# Reshaping a minibinder against a SpoVT-AbrB domain-containing protein

A loop aspartate stands out on this target, a SpoVT-AbrB domain-containing protein, because side chains from both the sheet and the helix of the 92-residue minibinder converge on it. Beside it runs a target helix bearing leucines and acidic residues.

Target sequence: MQKLKEHVGVNGLCIPTQIMEEYGIKEGSSVTVELDRGCIKIFPKEVTPDEIENNALGYLLENVGDAVVIEKPEFCKDKWNVPVLYAEKEVGRLVFSKSGGLISDESSAPREIIERINED

Starting binder: GRVRVEVPLEDGETVEVEARPGSEIHVVETEDVVYVLAPSSDEESVIYHYDRRKGKLVLNRIRTRQLMVYLRLLLRRLRGRPVRYRVIRVEQ

Structure prediction before any mutation:
């Protein structure tokens, strides 16, 4: 059993990302929060394909730009794979966990996607 | 079916799009880019992305259920910028 000591701030309780990742909860992931007397339990939540699409589109608009769209997410080997399209050409891929968190080291970097768009 | 709709822009140019009768075309104009979001069917839609500075029109196919998600996210990103947003109803 692992114990973590944290302080409640004006924005509530912050659990370090490193710790959350040890429990399968990556940045951007959905969770179920169960509240019981004297206890708060946080569980990974499996996301729907629609939630993956929303996460992917939001990420691209924030980090890449507004000229790209996505194709239907493909679920394989416990991960979501989302092709990124520009003018019907694949210019990258985003990979998400079952809980909807982006797996950066398996995904195309925003810079790589932008470079692929600009090569045309 | 689909019908052809000519979308007039503020500068006098037009963008010709195809849209499903009875649907709504969403038009977002900024200084640099015009976005025309056109439902082609209940399942498929097209985002017409016109970059005014490059004179480049790109058509991106998207699922219709994602079209309003894209619009919401786009408008949020453009918050605080001069934006002209219109809705054009396509007749039955």
């Amino acid at each position: 059993m692992q114990k973590l000591k944290e302080h409640v701030g004006v924005n509530g309780l912050c659990i370090p990302t490193q710790i959350m990742e040890e429990y399968g909860i990556k940045e951007g992931s959905s969770v179920t929060v169960e509240l019981d007397r004297g206890c708060i339990k946080i569980f990974p939540k499996e996301v729907t394909p629609d939630e993956i699409e929303n996460n992917a589109l939001g990420y691209l608009l924030e980090n890449v730009g507004d000229a790209v769209v996505i194709e239907k997410p493909e679920f394989c080997k416990d991960k979501w794979n989302v092709p990124v399209l520009y003018a019907e050409k694949e210019v990258g891929r985003l990979v998400f966990s079952k809980s909807g968190g982006l797996i950066s080291d398996e995904s195309s970097a925003p810079r790589e996607i932008i470079e692929r768009i600009n090569e045309d | 079916g689909r019908v052809r709709v000519e979308v007039p822009l503020e500068d006098g140019e037009t963008v010709e799009v195809e849209a499903r009768p009875g649907s709504e075309i969403h038009v977002v104009e900024t200084e640099d880019v015009v976005y025309v979001l056109a439902p082609s069917s209940d399942e498929e839609s097209v985002i017409y992305h016109y970059d005014r500075r490059k004179g480049k029109l790109v058509l991106n196919r998207i699922r219709t259920r994602q079209l309003m998600v894209y619009l919401r996210l786009l408008l949020r990103r453009l918050r605080g910028r001069p934006v002209r947003y219109r809705v054009i109803r396509v007749e039955q």

Every structure here is predicted, and every effect reflects a computed interface score rather than a measurement. Each variant is compared with its parent, the best design up to that point.

## 1. H49→D

Binder H49, on strand 5, hydrogen-bonds to target D66 and rests against D66 and A67. With aspartate here, the modelled interaction gets weaker. No reliable pose emerges, but repulsion between neighbouring carboxylates is a likely cause.

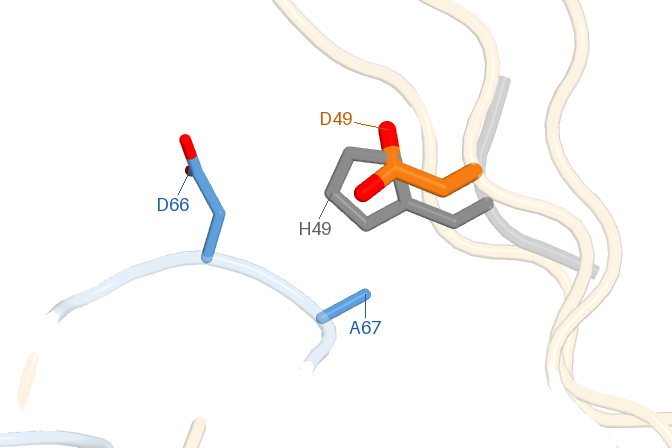
H49→D beside target D66 and A67, with the old side chain gray, the new one orange and target residues blue. Throughout, dashed lines are the polar contacts of just the one model drawn; only those that persist from model to model count as bonds in the text.

## 2. R65→Y and L73→R

On the binder helix, R65 forms a salt bridge with target D50, and L73 lies against target L57 and L61. This variant is far inferior by the score. The binder cannot be placed with confidence. Losing an ion pair or pushing a charge onto the leucines could each be responsible.

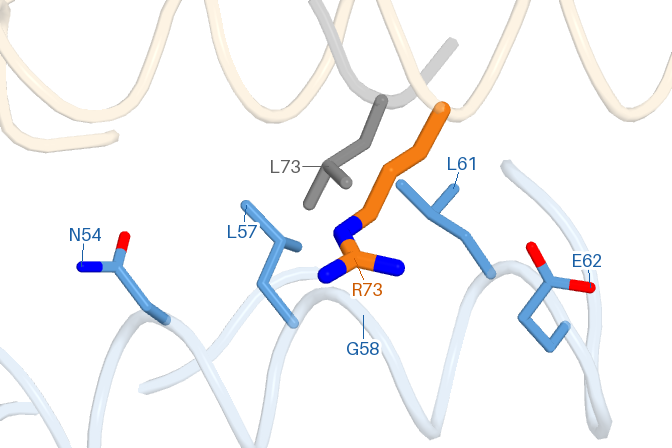
L73→R with target N54, L57, G58, L61 and E62.

## 3. N60→Q

Binder N60, on strand 6, hydrogen-bonds to the target backbone at A67 and A87 and touches target V69. Lengthening it to glutamine weakens the modelled interaction. The same contacts persist, so they do not explain the loss; perhaps the extra methylene fits only with strain.

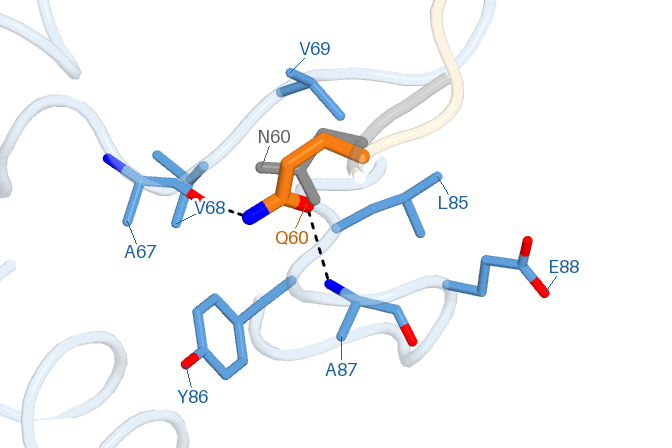
N60→Q among target A67 to V69 and L85 to E88.

## 4. R63→Q

Further along strand 6, binder R63 pairs with target E53. The glutamine variant is inferior by the score. Q63 touches target K72 but cannot make the salt bridge, which suggests that positive charge is useful here.

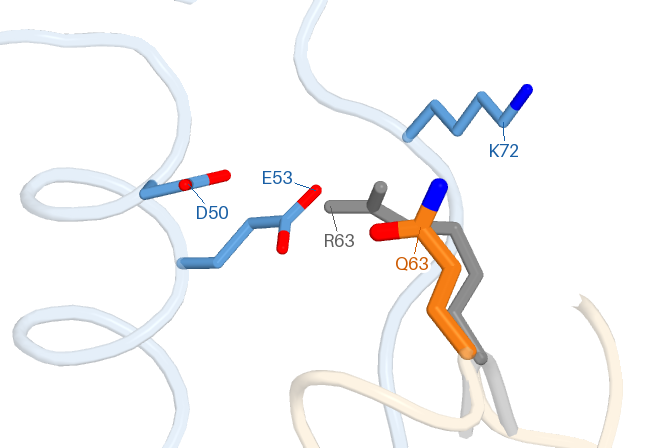
R63→Q near target D50, E53 and K72.

## 5. H49→R and R63→P

These swaps replace the histidine bonded to target D66 and the arginine paired with target E53. Together they make the modelled interaction weaker. R49 forms a salt bridge with D66, while P63 has no consistent target contact. The lost E53 pairing, or proline's poor fit in a strand, may outweigh anything gained.

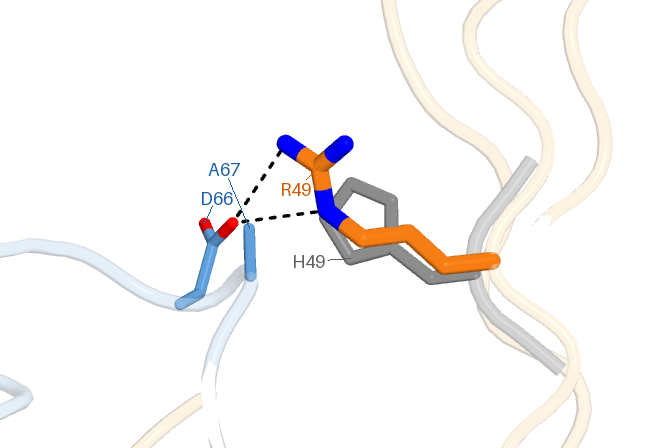
H49→R beside target D66 and A67.

## 6. H49→R

The binder histidine facing target D66 and A67 now changes alone. By the score this variant is superior, and it becomes the parent. R49 keeps the A67 contact and replaces the hydrogen bond to D66 with a salt bridge, probably a better match for the carboxylate. Binder L74 also reaches D66 and binder R77 meets target G65, although binder K56 loses its hydrogen bond to target Y86. The comparison points to proline as the liability in the previous variant.

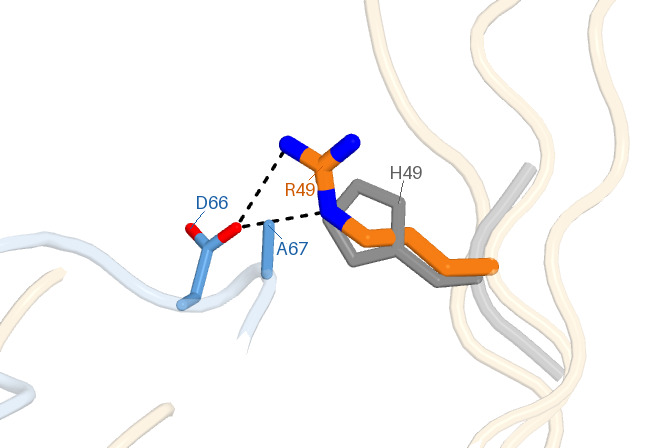
H49→R as a single swap, with target D66 and A67.

## 7. R49→N and K56→R

Binder R49 holds the salt bridge to target D66, whereas K56, on strand 6, only grazes target Y86 and D120. The modelled interaction gets much weaker. N49 hydrogen-bonds to the D66 backbone, R56 merely brushes Y86, and binder L74 leaves D66. The missing salt bridge is the likelier cause, though the swaps are not separated.

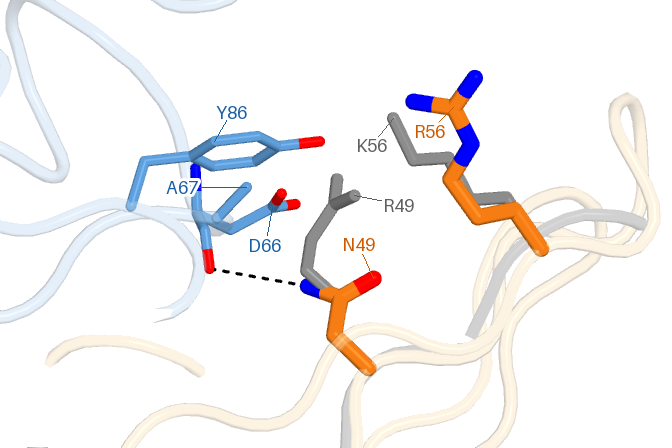
R49→N and K56→R with target D66, A67 and Y86, the old binder superposed on the new pose.

## 8. N60→F and R77→E

Binder N60 links the backbones of target A67 and A87. On the binder helix, R77 bonds to the target L61 backbone, touches L61 and G65, and pairs with D66. The double swap is far inferior by the score and yields no trustworthy pose. Either change could account for this: phenylalanine is bulky and cannot replace the amide's hydrogen bonds, while glutamate would face another acid.

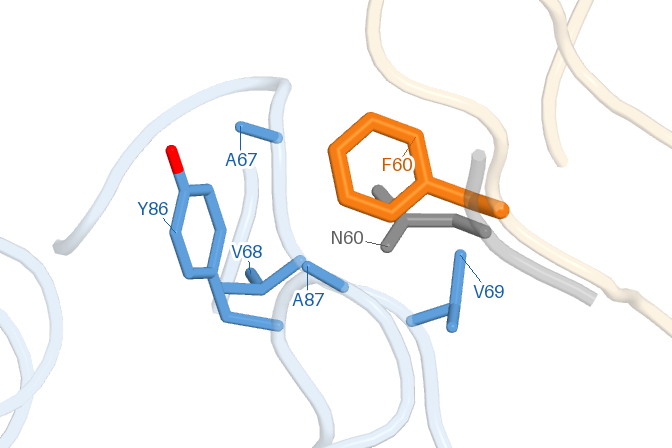
N60→F among target A67, V68, V69, Y86 and A87.

## 9. K56→E

This swap reverses the charge of a binder lysine at the fringe of target Y86 and D120. A weaker modelled interaction results. E56 still only skims Y86, so direct contacts explain little, but longer-range repulsion from this acidic site is plausible.

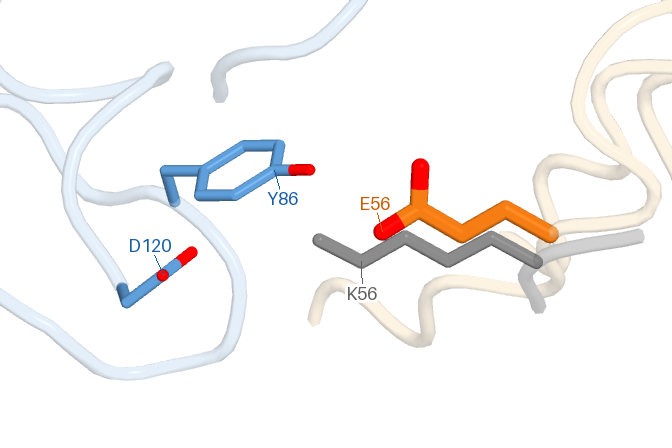
K56→E near target Y86 and D120.

## 10. K56→R and L59→N

Both binder residues are peripheral, with K56 near target Y86 and D120 and L59 just reaching target A87. The variant is inferior by the score. R56 gains a salt bridge and a backbone hydrogen bond with D120, yet binder L74 and R77 lose their packing against target D66 and G65, respectively. Replacing a strand leucine with asparagine may unsettle the binder, but neither swap is tested alone.

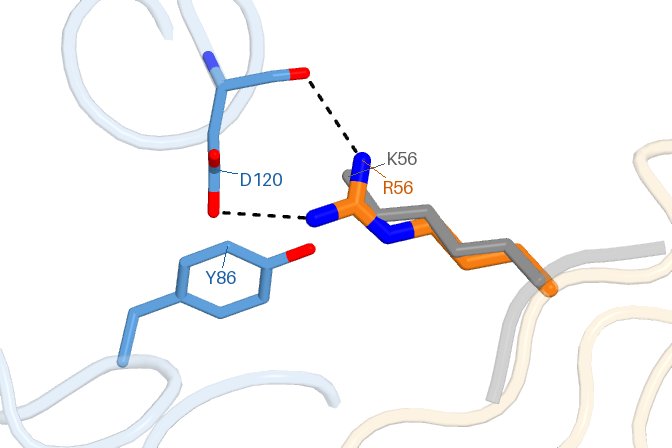
K56→R near target Y86 and D120.

## 11. N60→G

Glycine removes the binder side chain that spans target A67 and A87. The modelled interaction gets weaker. G60 scarcely reaches target V69, and binder Y70, L74 and R77 each lose some packing, although K56 regains its bond to target Y86. The asparagine seems to help seat the wider interface.

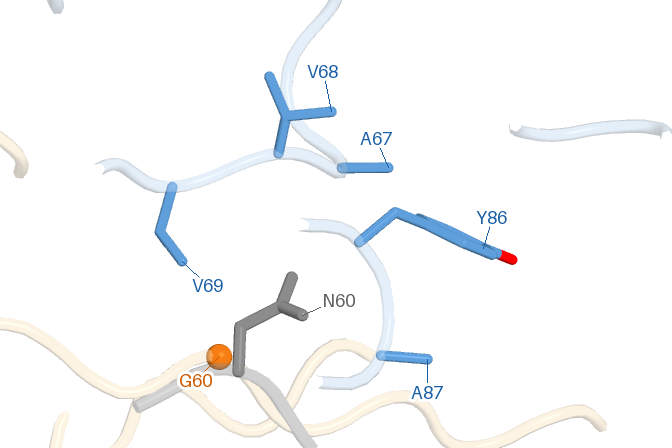
N60→G with target A67, V68, V69, Y86 and A87.

## 12. L73→F

Binder L73 sits against L57, G58 and L61 on the target helix. With phenylalanine the modelled interaction gets stronger, and the swap is carried forward. F73 touches the same residues, and its broad ring probably fills the space over the glycine more fully. Binder V69 now meets target L57, while binder R77 shifts its packing from target L61 to D66.

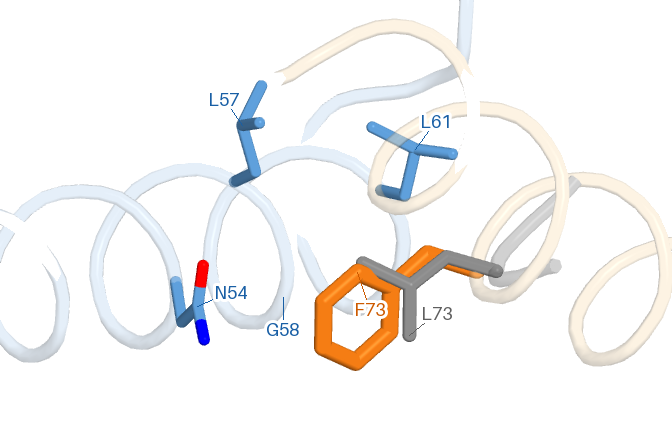
L73→F against target N54, L57, G58 and L61.

## 13. R65→K and Q66→L

On the binder helix, R65 pairs with target D50, while Q66 hydrogen-bonds to target E53 and touches E53 and L57. This variant is superior by the score, so both swaps enter the parent. K65 bridges D50 and E53, and L66 gives up the hydrogen bond but nestles against target E53, L57 and I70. Binder R72 and F73 also engage target N54. Better charge pairing and added hydrophobic contact may both contribute, in unknown shares.

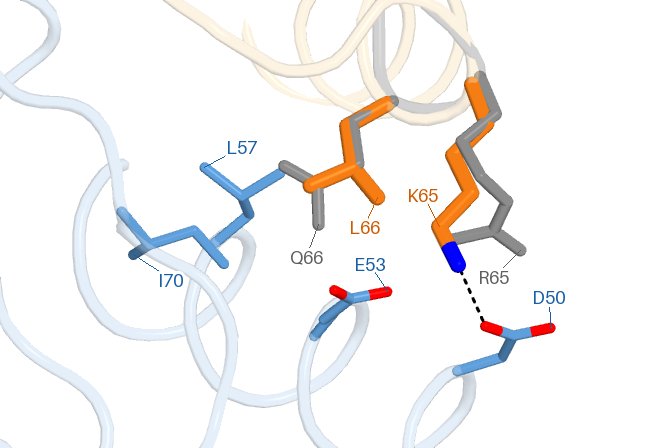
R65→K and Q66→L with target D50, E53, L57 and I70.

## 14. R63→K and R77→W

Binder R63 pairs with target E53 and touches K72; binder R77 pairs with target D66 and bonds to the L61 backbone. By the score, the variant is inferior. K63 keeps its salt bridge but leaves K72. W77 retains the backbone bond and covers L61, G65 and D66, while binder L74 loses its D66 contact. Aromatic packing may not make up for the lost ion pair, though the lysine could also matter.

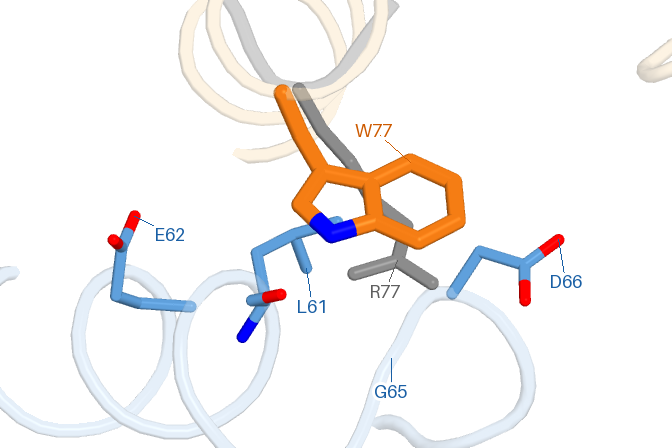
R77→W beside target L61, E62, G65 and D66.

## 15. Y35→R and F73→D

Binder Y35, on strand 4, touches and hydrogen-bonds to target D66, and binder F73 covers target N54, L57, G58 and L61. The modelled interaction becomes far weaker. R35 forms a salt bridge with D66, but D73 keeps only L61, and binder V69 and R72 lose target N54. A carboxylate on the hydrophobic patch is the probable problem, although another arginine might also crowd D66.

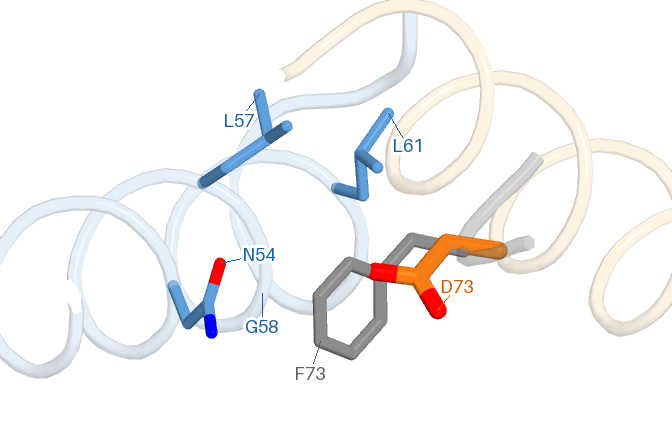
F73→D against target N54, L57, G58 and L61.

## 16. N60→D

Aspartate keeps the shape of binder N60, which bonds to the backbone of target A67 and A87, but adds a negative charge. The result is far inferior by the score. D60 bonds to the backbone at A87 and E88 and lets go of A67, while binder R61 and I62 lose packing. A new salt bridge from binder R76 to target E62 does not compensate. The position appears to need a neutral group that can both donate and accept hydrogen bonds.

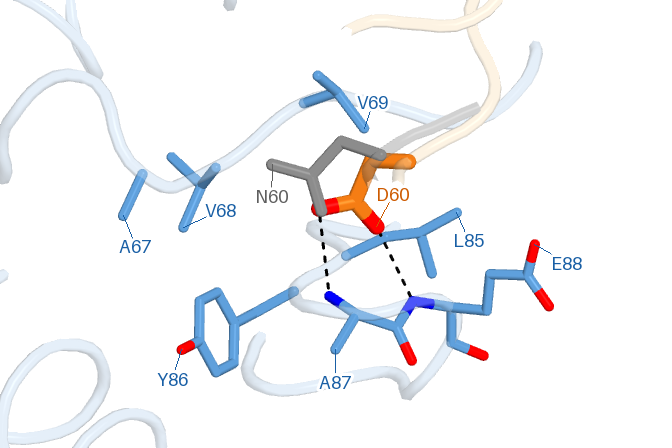
N60→D among target A67 to V69 and L85 to E88.

## The resulting design and the target's preferences

The best design is variant 13, which carries H49→R, R65→K, Q66→L and L73→F. It is far superior to the start by the score, and its interface is predicted with confidence.

Final binder: GRVRVEVPLEDGETVEVEARPGSEIHVVETEDVVYVLAPSSDEESVIYRYDRRKGKLVLNRIRTKLLMVYLRFLLRRLRGRPVRYRVIRVEQ

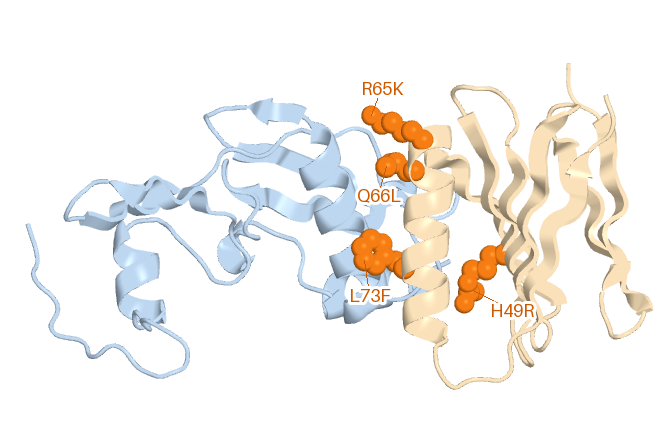
The final complex, with the target pale blue, the binder pale orange and side chains that differ from the start as orange spheres.

The predictions favor positive charge opposite the target's acids: binder R49 and R77 at target D66, supported by hydrogen bonds from binder Y35 and Y70, and binder R63 and K65 at the target's D50 and E53 patch. Along target L57 and L61 they favor hydrophobic side chains, notably phenylalanine at binder position 73, with leucine at 66 tested only alongside K65. At binder position 60 they prefer asparagine, whose short amide links the target backbone at A67 and A87, over glutamine, glycine or aspartate.

They argue against acids at binder positions 49, 56 and 60, and against removing the charge at 63. Charged residues at 73 and replacements for R77 also look best avoided, though that evidence comes only from paired swaps.